# Swapping side chains on a minibinder against a Psychroflexus transferase

The target is a 4'-phosphopantetheinyl transferase superfamily protein from Psychroflexus, possibly a single domain of it: MLGNDIVDLTEAKKQSNIFRPRYFDKTLTASEQYIVQQSVNPELCFWKIWTCKEAVYKSAQREFGFKSFYNPLQFNIECLKEFQAKVCYNYNIYNVDIEINNNFIYSFTSNDFKTDYCILSSQFSVLQQISTKFNQPISLNKNENGLPYLKLLSHDKICSITHHGAYFAIQYLC

The starting binder is a 64-residue helical miniprotein: NPMTPEEKRAEIERLAREVREIQKRLTPDQREASEALLRKALETGDLDEMQDAAVDAEIAAQRS

Computed backbone of the complex, before any changes:
Amino acid sequence: MLGNDIVDLTEAKKQSNIFRPRYFDKTLTASEQYIVQQSVNPELCFWKIWTCKEAVYKSAQREFGFKSFYNPLQFNIECLKEFQAKVCYNYNIYNVDIEINNNFIYSFTSNDFKTDYCILSSQFSVLQQISTKFNQPISLNKNENGLPYLKLLSHDKICSITHHGAYFAIQYLC
Amino acid sequence: NPMTPEEKRAEIERLAREVREIQKRLTPDQREASEALLRKALETGDLDEMQDAAVDAEIAAQRS
């Protein structure tokens, strides 16, 4: 399965107060709080962990059919590198790849299935670029459980969508 | 220094205004859930409950 999450770092700095009392206690495990506290850039480190756990949640939600409830404390970073992470959820280890620059953090699951992704400024521009890649019209639909998929002329592709601030991203099966 | 009752009440009111501002970024369902927590914290006058309401609103606003 697949899942992704993007954070616009400029927008996050404007709108989010991750240092408010009790915020880390509700969003990070004890080991993750230690990792953030020891980081040279605690805010950036927090968003890396956050996006990794959100990506895994979305992948697990699609795989197991969960309704609604996301508790970040049920997910734990087992390994955090500059561009990769391992996340534990329900006794499973998920591999996550991280694209990071001064503008955004984009985390996406990198398990056994081969996936691709596109990040642009809007849903329309992302769909247009994927349509060009596959040389056919593409639309973004949701199934009866509200999970997104790409509809192509010949078949459907499961996908994960995420957007924040100035960025819109789709991860899809190759 | 322990917070006086007046200082605590003022902080609860400040946080309540902040939560209402965060609610502008929530979906209607998220906003309804946040409002229920906010009203409970105002009723009890419990600063910890108001801090929790603010954290929950922040988490909800961050999720896409």
């Amino acid at each position: 399965m697949l899942g992704n999450d993007i954070v616009d770092l400029t927008e996050a700095k404007k709108q989010s107060n991750i240092f408010r009392p009790r915020y880390f206690d509700k969003t990070l495990t004890a080991s993750e709080q230690y990792i953030v506290q020891q980081s040279v850039n605690p805010e950036l480190c927090f968003w890396k962990i956050w996006t990794c756990k959100e990506a895994v949640y979305k992948s697990a939600q699609r795989e197991f059919g969960f309704k609604s409830f996301y508790n970040p404390l049920q997910f734990n970073i087992e390994c955090l590198k500059e561009f990769q992470a391992k996340v534990c959820y329900n006794y499973n280890i998920y591999n996550v790849d991280i694209e990071i620059n001064n503008n955004f953090i984009y985390s996406f699951t990198s398990n056994d299935f081969k996936t691709d992704y596109c990040i642009l400024s809007s849903q329309f521009s992302v769909l247009q670029q994927i349509s060009t890649k596959f040389n056919q019209p593409i639309s973004l639909n949701k199934n009866e459980n509200g999970l997104p998929y790409l509809k192509l002329l010949s078949h459907d592709k499961i996908c994960s969508i995420t957007h924040h601030g100035a960025y819109f991203a789709i991860q899809y099966l190759c | 220094n322990p917070m006086t009752p007046e200082e605590k009440r003022a902080e609860i009111e400040r946080l309540a205004r902040e939560v209402r501002e965060i609610q502008k970024r929530l979906t209607p369902d998220q906003r309804e859930a946040s409002e229920a927590l906010l009203r409970k914290a105002l009723e009890t006058g419990d600063l910890d409950e108001m801090q929790d309401a603010a954290v929950d609103a922040e988490i909800a606003a961050q999720r896409s």

The site combines a basic stretch of the target (R20, R22, K26) with an aromatic patch (Y23, W47, W50, Y70). The binder lays its third helix across both, with support from E18 and R25 on its first helix. All structures and binding changes here are computed, and none has been checked by experiment. Each step is compared with the baseline, the best design so far.

## 1. E58K

Looking at E58K, the predicted binding verdict is strongly unfavorable. Binder E58, on helix 3, pairs with target R20, hydrogen-bonds to the N17 backbone and rests against S16 and Y23. Lysine leaves no reliable binding pose, plausibly because it brings a positive charge up to the arginine.

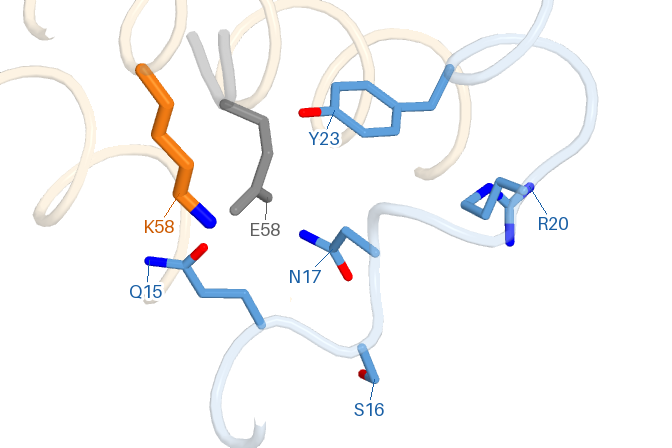
E58K near target S16, N17, R20 and Y23, with the old side chain gray, the new one orange and target residues blue. In every panel, a dashed line is a polar contact in that particular model; some don't hold up in repeat predictions, and the text doesn't count them.

## 2. E58M+I59L

With E58M+I59L, the modelled association deteriorates sharply. Methionine cannot form the salt bridge to target R20, while leucine reshapes the side chain lying against target Y23 and T27. The complex no longer settles convincingly, and the two effects cannot be separated.

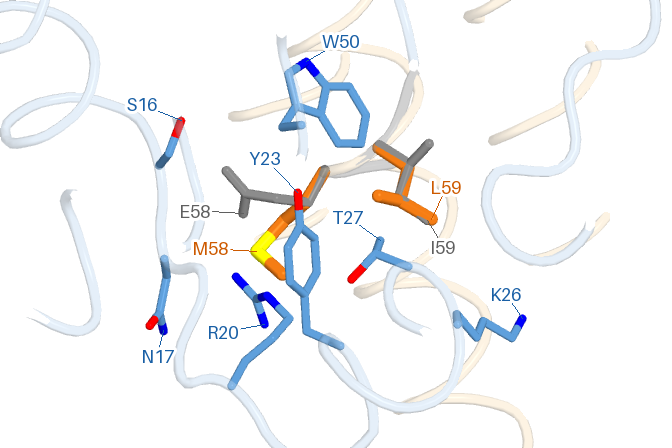
E58M+I59L laid onto the earlier pose, near target R20, Y23 and T27.

## 3. R63I

R63I is predicted to be neutral for binding. In the binder's tail, isoleucine keeps the arginine's contacts with target W50 and Y70 but gives up its salt bridge to E54, which therefore looks dispensable.

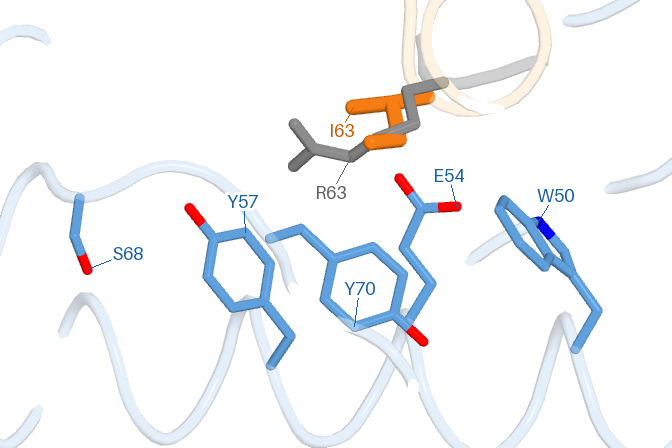
R63I beside target W50, E54 and Y70.

## 4. Q62F

With Q62F, the binder is expected to hold the target more tightly. At the end of helix 3, glutamine hydrogen-bonds to target S16 and touches W47 and W50. Phenylalanine drops that bond, keeps both tryptophans and also reaches V7, A12 and H164, apparently filling a largely nonpolar pocket. Q62F joins the baseline.

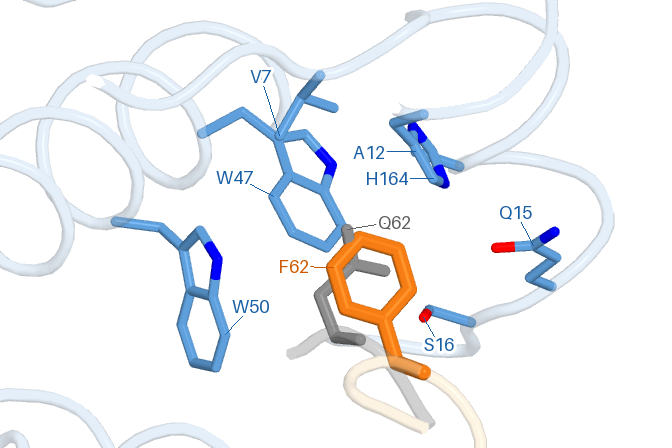
Q62F among target V7, A12, W47, W50 and H164.

## 5. E18P+E58D

The E18P+E58D variant's predicted engagement with the target fades badly. Both binder positions lose their salt bridges to target R20, and D58 also lacks the bond to the N17 backbone, keeping only S16 and Y23. Proline may additionally distort helix 1.

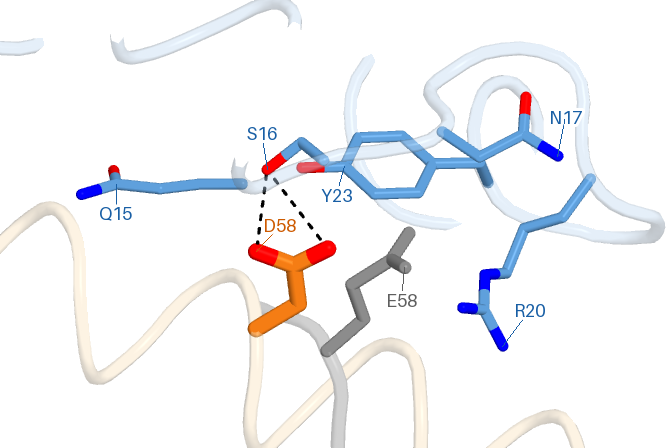
The E58D swap of this pair, near target S16, N17, R20 and Y23.

## 6. D48N+V55A

The D48N+V55A change seems to do little to modelled binding. On helix 3, N48 only grazes target R22, and A55 trades R20 and Y23 for R22 while keeping K26. Binder D52, D56 and I59 pick up contacts with target K26, which may compensate.

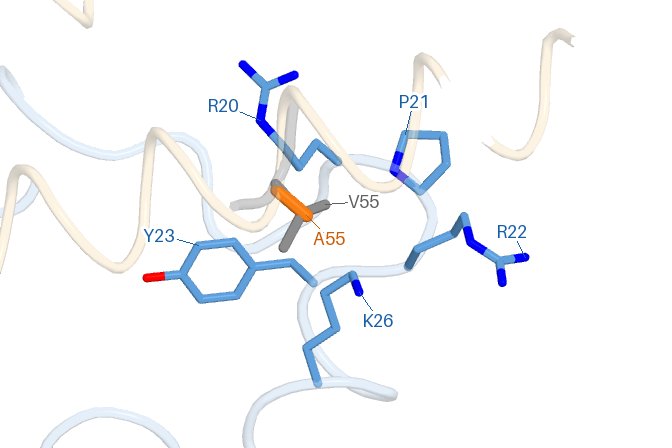
V55A beside target R20, R22, Y23 and K26.

## 7. R63F

For R63F, the computed verdict is unfavorable. Phenylalanine still meets target W50 and Y70, but sits against E54 without pairing with it. Isoleucine lost that salt bridge at no cost on the earlier baseline, so the rigid ring may be the problem.

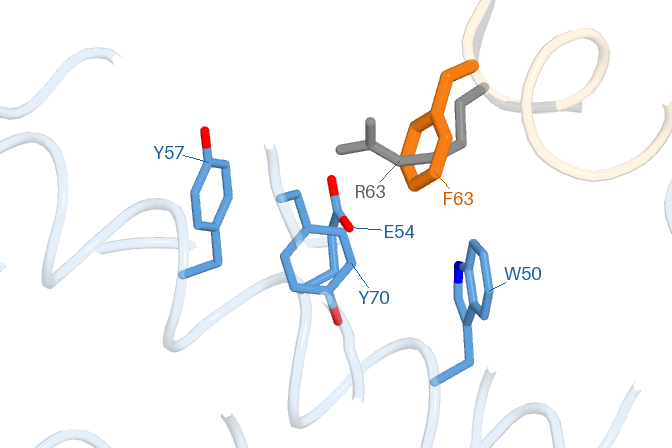
R63F beside target W50, E54 and Y70.

## 8. E58D

With E58D alone, the predicted association improves. The shorter acid keeps the salt bridge to target R20 and the bond to the N17 backbone, and adds a hydrogen bond to S16 and closer contact with R20. It seems to fit this polar niche more snugly, which points to the proline as the trouble in step 5. E58D is carried forward.

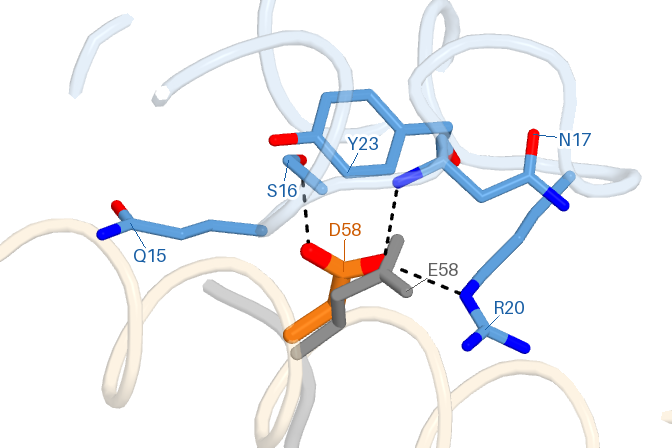
E58D near target S16, N17, R20 and Y23.

## 9. D52L+A54I

D52L+A54I is computed to be unfavorable for binding. On helix 3, L52 stays against target R22 and K26 but loses the salt bridge to R22. I54 presses on target R20, which alanine only brushed, and binder D58 loses its links to R20 and N17. Lost charge, crowding or both could be responsible.

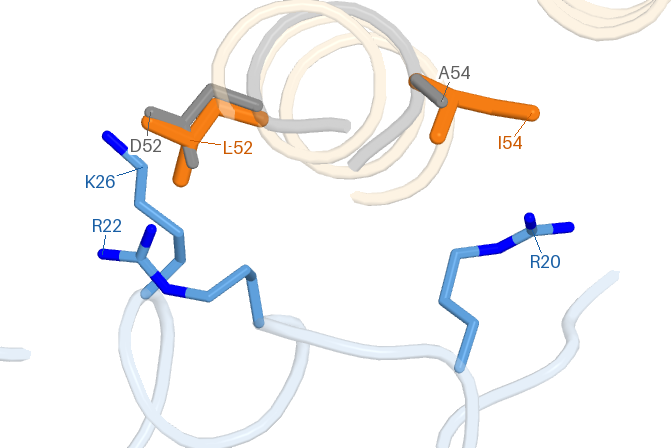
D52L+A54I beside target R20, R22 and K26.

## 10. A36V

With A36V, the binder is predicted to hold the target much as the baseline does. This helix 2 position makes no lasting contact with the target as either residue.

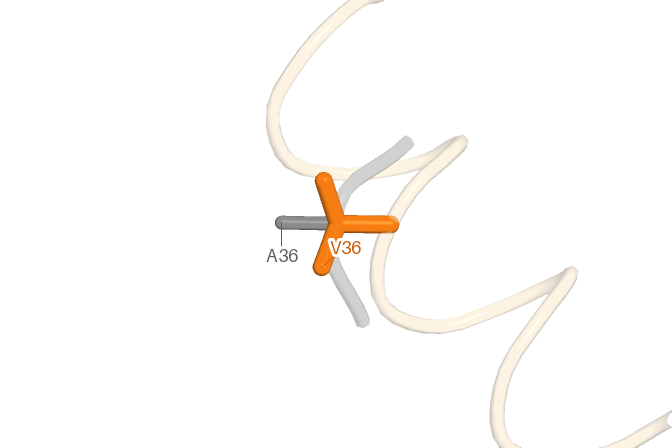
A36V, with no target residue close enough to be drawn.

## 11. D56E+D58Y

The D56E+D58Y variant's modelled engagement falls away steeply, leaving no dependable pose. Glutamate keeps the charge that pairs binder position 56 with target K26, whereas tyrosine puts a bulky, neutral ring into the niche by S16, N17 and R20. Tyrosine is the likelier cause, though it is not tested alone.

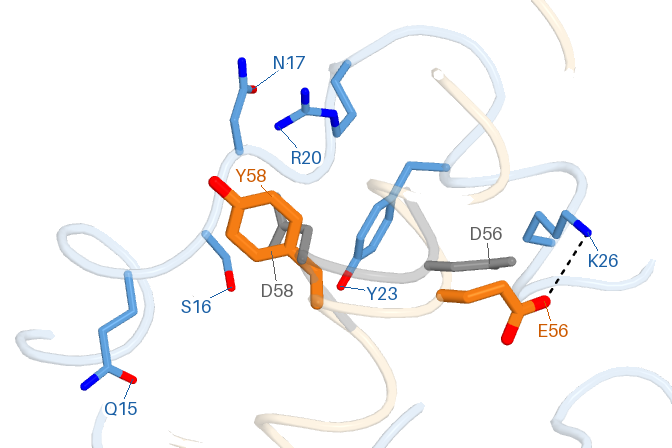
D56E+D58Y near target S16, N17, R20 and K26.

## 12. L38I+I59T

The L38I+I59T change is predicted to help. Binder position 38, on helix 2, stays clear of the target, while T59 keeps target Y23 and exchanges T27 for W50. Binder F62 gains contact with S16 and a backbone hydrogen bond to W50, and R25 meets Q15, although R63 leaves E54 and Y70 and D58 eases off R20. A smaller residue at 59 may let the helix end settle, but neither swap is isolated. Both enter the baseline.

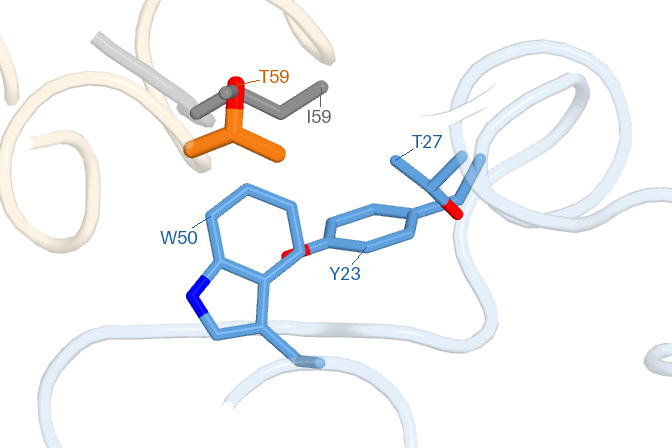
I59T beside target Y23, T27 and W50.

## 13. A54Q+T59M

For A54Q+T59M, the predicted verdict is heavily unfavorable. Q54 lies against target R20, as alanine does, while M59 leaves Y23 and reaches T27 and P72, retaining W50. Binder R63 recovers E54 and Y70, but F62 loses S16 and its backbone bond to W50, and S64 loses its backbone bond to E54. The longer side chains may displace the helix end.

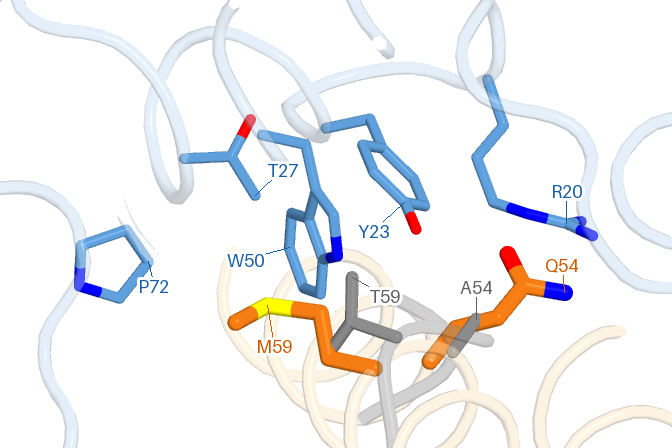
A54Q+T59M near target R20, Y23, T27, W50 and P72.

## 14. E18L

With E18L, the computed association weakens. Leucine on helix 1 scarcely reaches target R20 and cannot replace the salt bridge, and binder A54 and V55 slip off R20 and R22 respectively. Together with step 5, this suggests that the acid helps hold R20 in place.

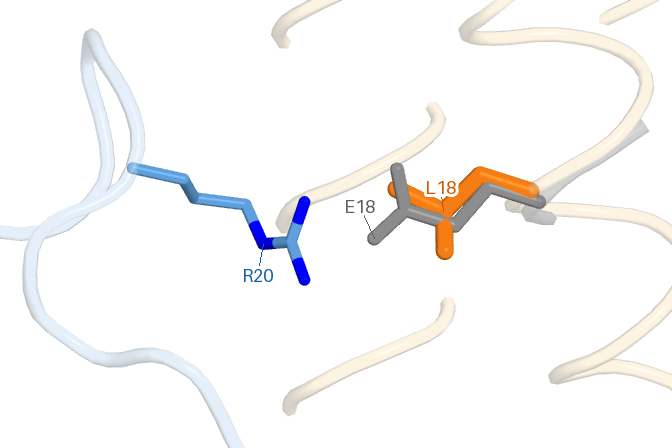
E18L beside target R20.

## 15. F62L

F62L is predicted to be unfavorable for binding. Leucine retains target W47 and W50 but loses V7, A12, S16, H164 and the backbone bond to W50. Binder S64 lets go of target E54 and K58, while R63 regains E54 and Y70. Being hydrophobic is apparently not enough without the ring's reach.

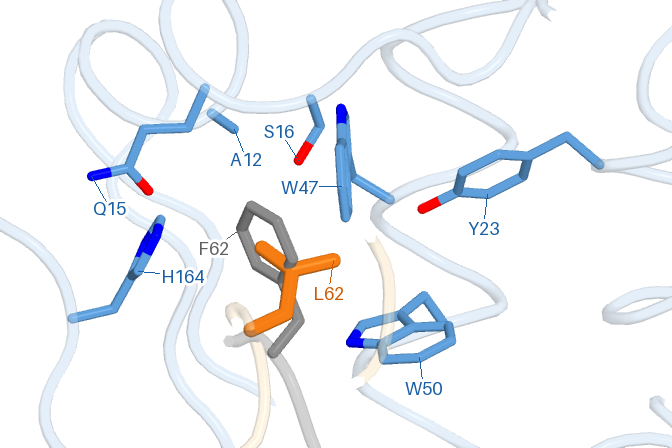
F62L among target A12, S16, W47, W50 and H164.

## 16. D52E

With D52E, the binder is expected to bind about as tightly as the baseline. The longer acid pairs with target K26 as well as R22, and binder Q51 gains a hydrogen bond to R22. The contacts do not explain why these additions bring no gain.

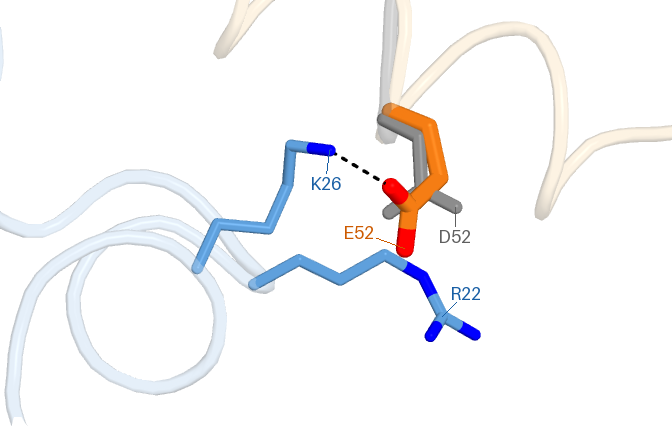
D52E beside target R22 and K26.

## 17. R63K

The R63K variant's predicted engagement remains steady. Lysine keeps the positive charge and the contact with target W50, and exchanges F69 for Y70, apparently an even trade.

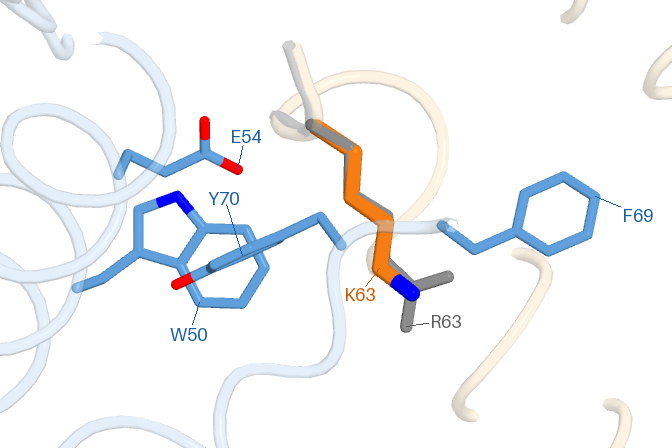
R63K near target W50, F69 and Y70.

## What this target wants

The best design comes from step 12, carries L38I+E58D+I59T+Q62F, and is predicted to bind far better than the start: NPMTPEEKRAEIERLAREVREIQKRLTPDQREASEALIRKALETGDLDEMQDAAVDADTAAFRS

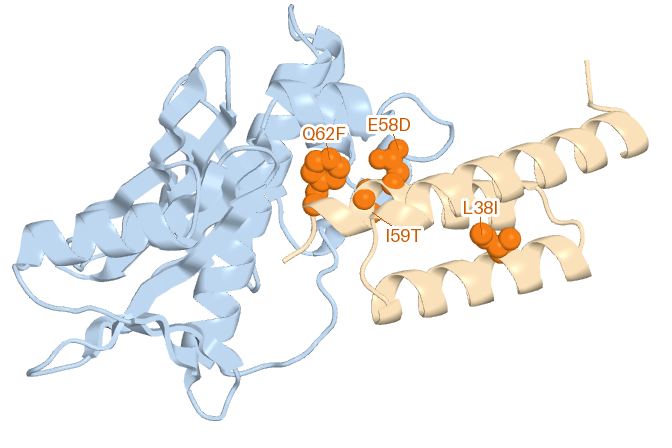
The final complex, with the target pale blue, the binder pale orange and side chains that differ from the start as orange spheres.

The predictions favor acids facing the target's basic stretch. Binder position 58 does best as aspartate, linking target S16, N17, R20 and Y23, and E18 holds R20 from helix 1. Binder D48, D52 and D56 meet target R22 and K26, with glutamate serving equally well at 52.

At the aromatic patch, they favor phenylalanine at binder position 62, reaching past target W47 and W50 to V7, A12 and H164. A small threonine at 59 appears to suit Y23 and W50, though it arrives together with L38I. Position 63 accepts arginine, lysine or isoleucine.

The predictions argue against losing the acid at 18 or 58, shrinking the ring at 62 to leucine, or placing phenylalanine at 63. Larger residues at 54 and methionine at 59 also look risky, though they are seen only in paired swaps.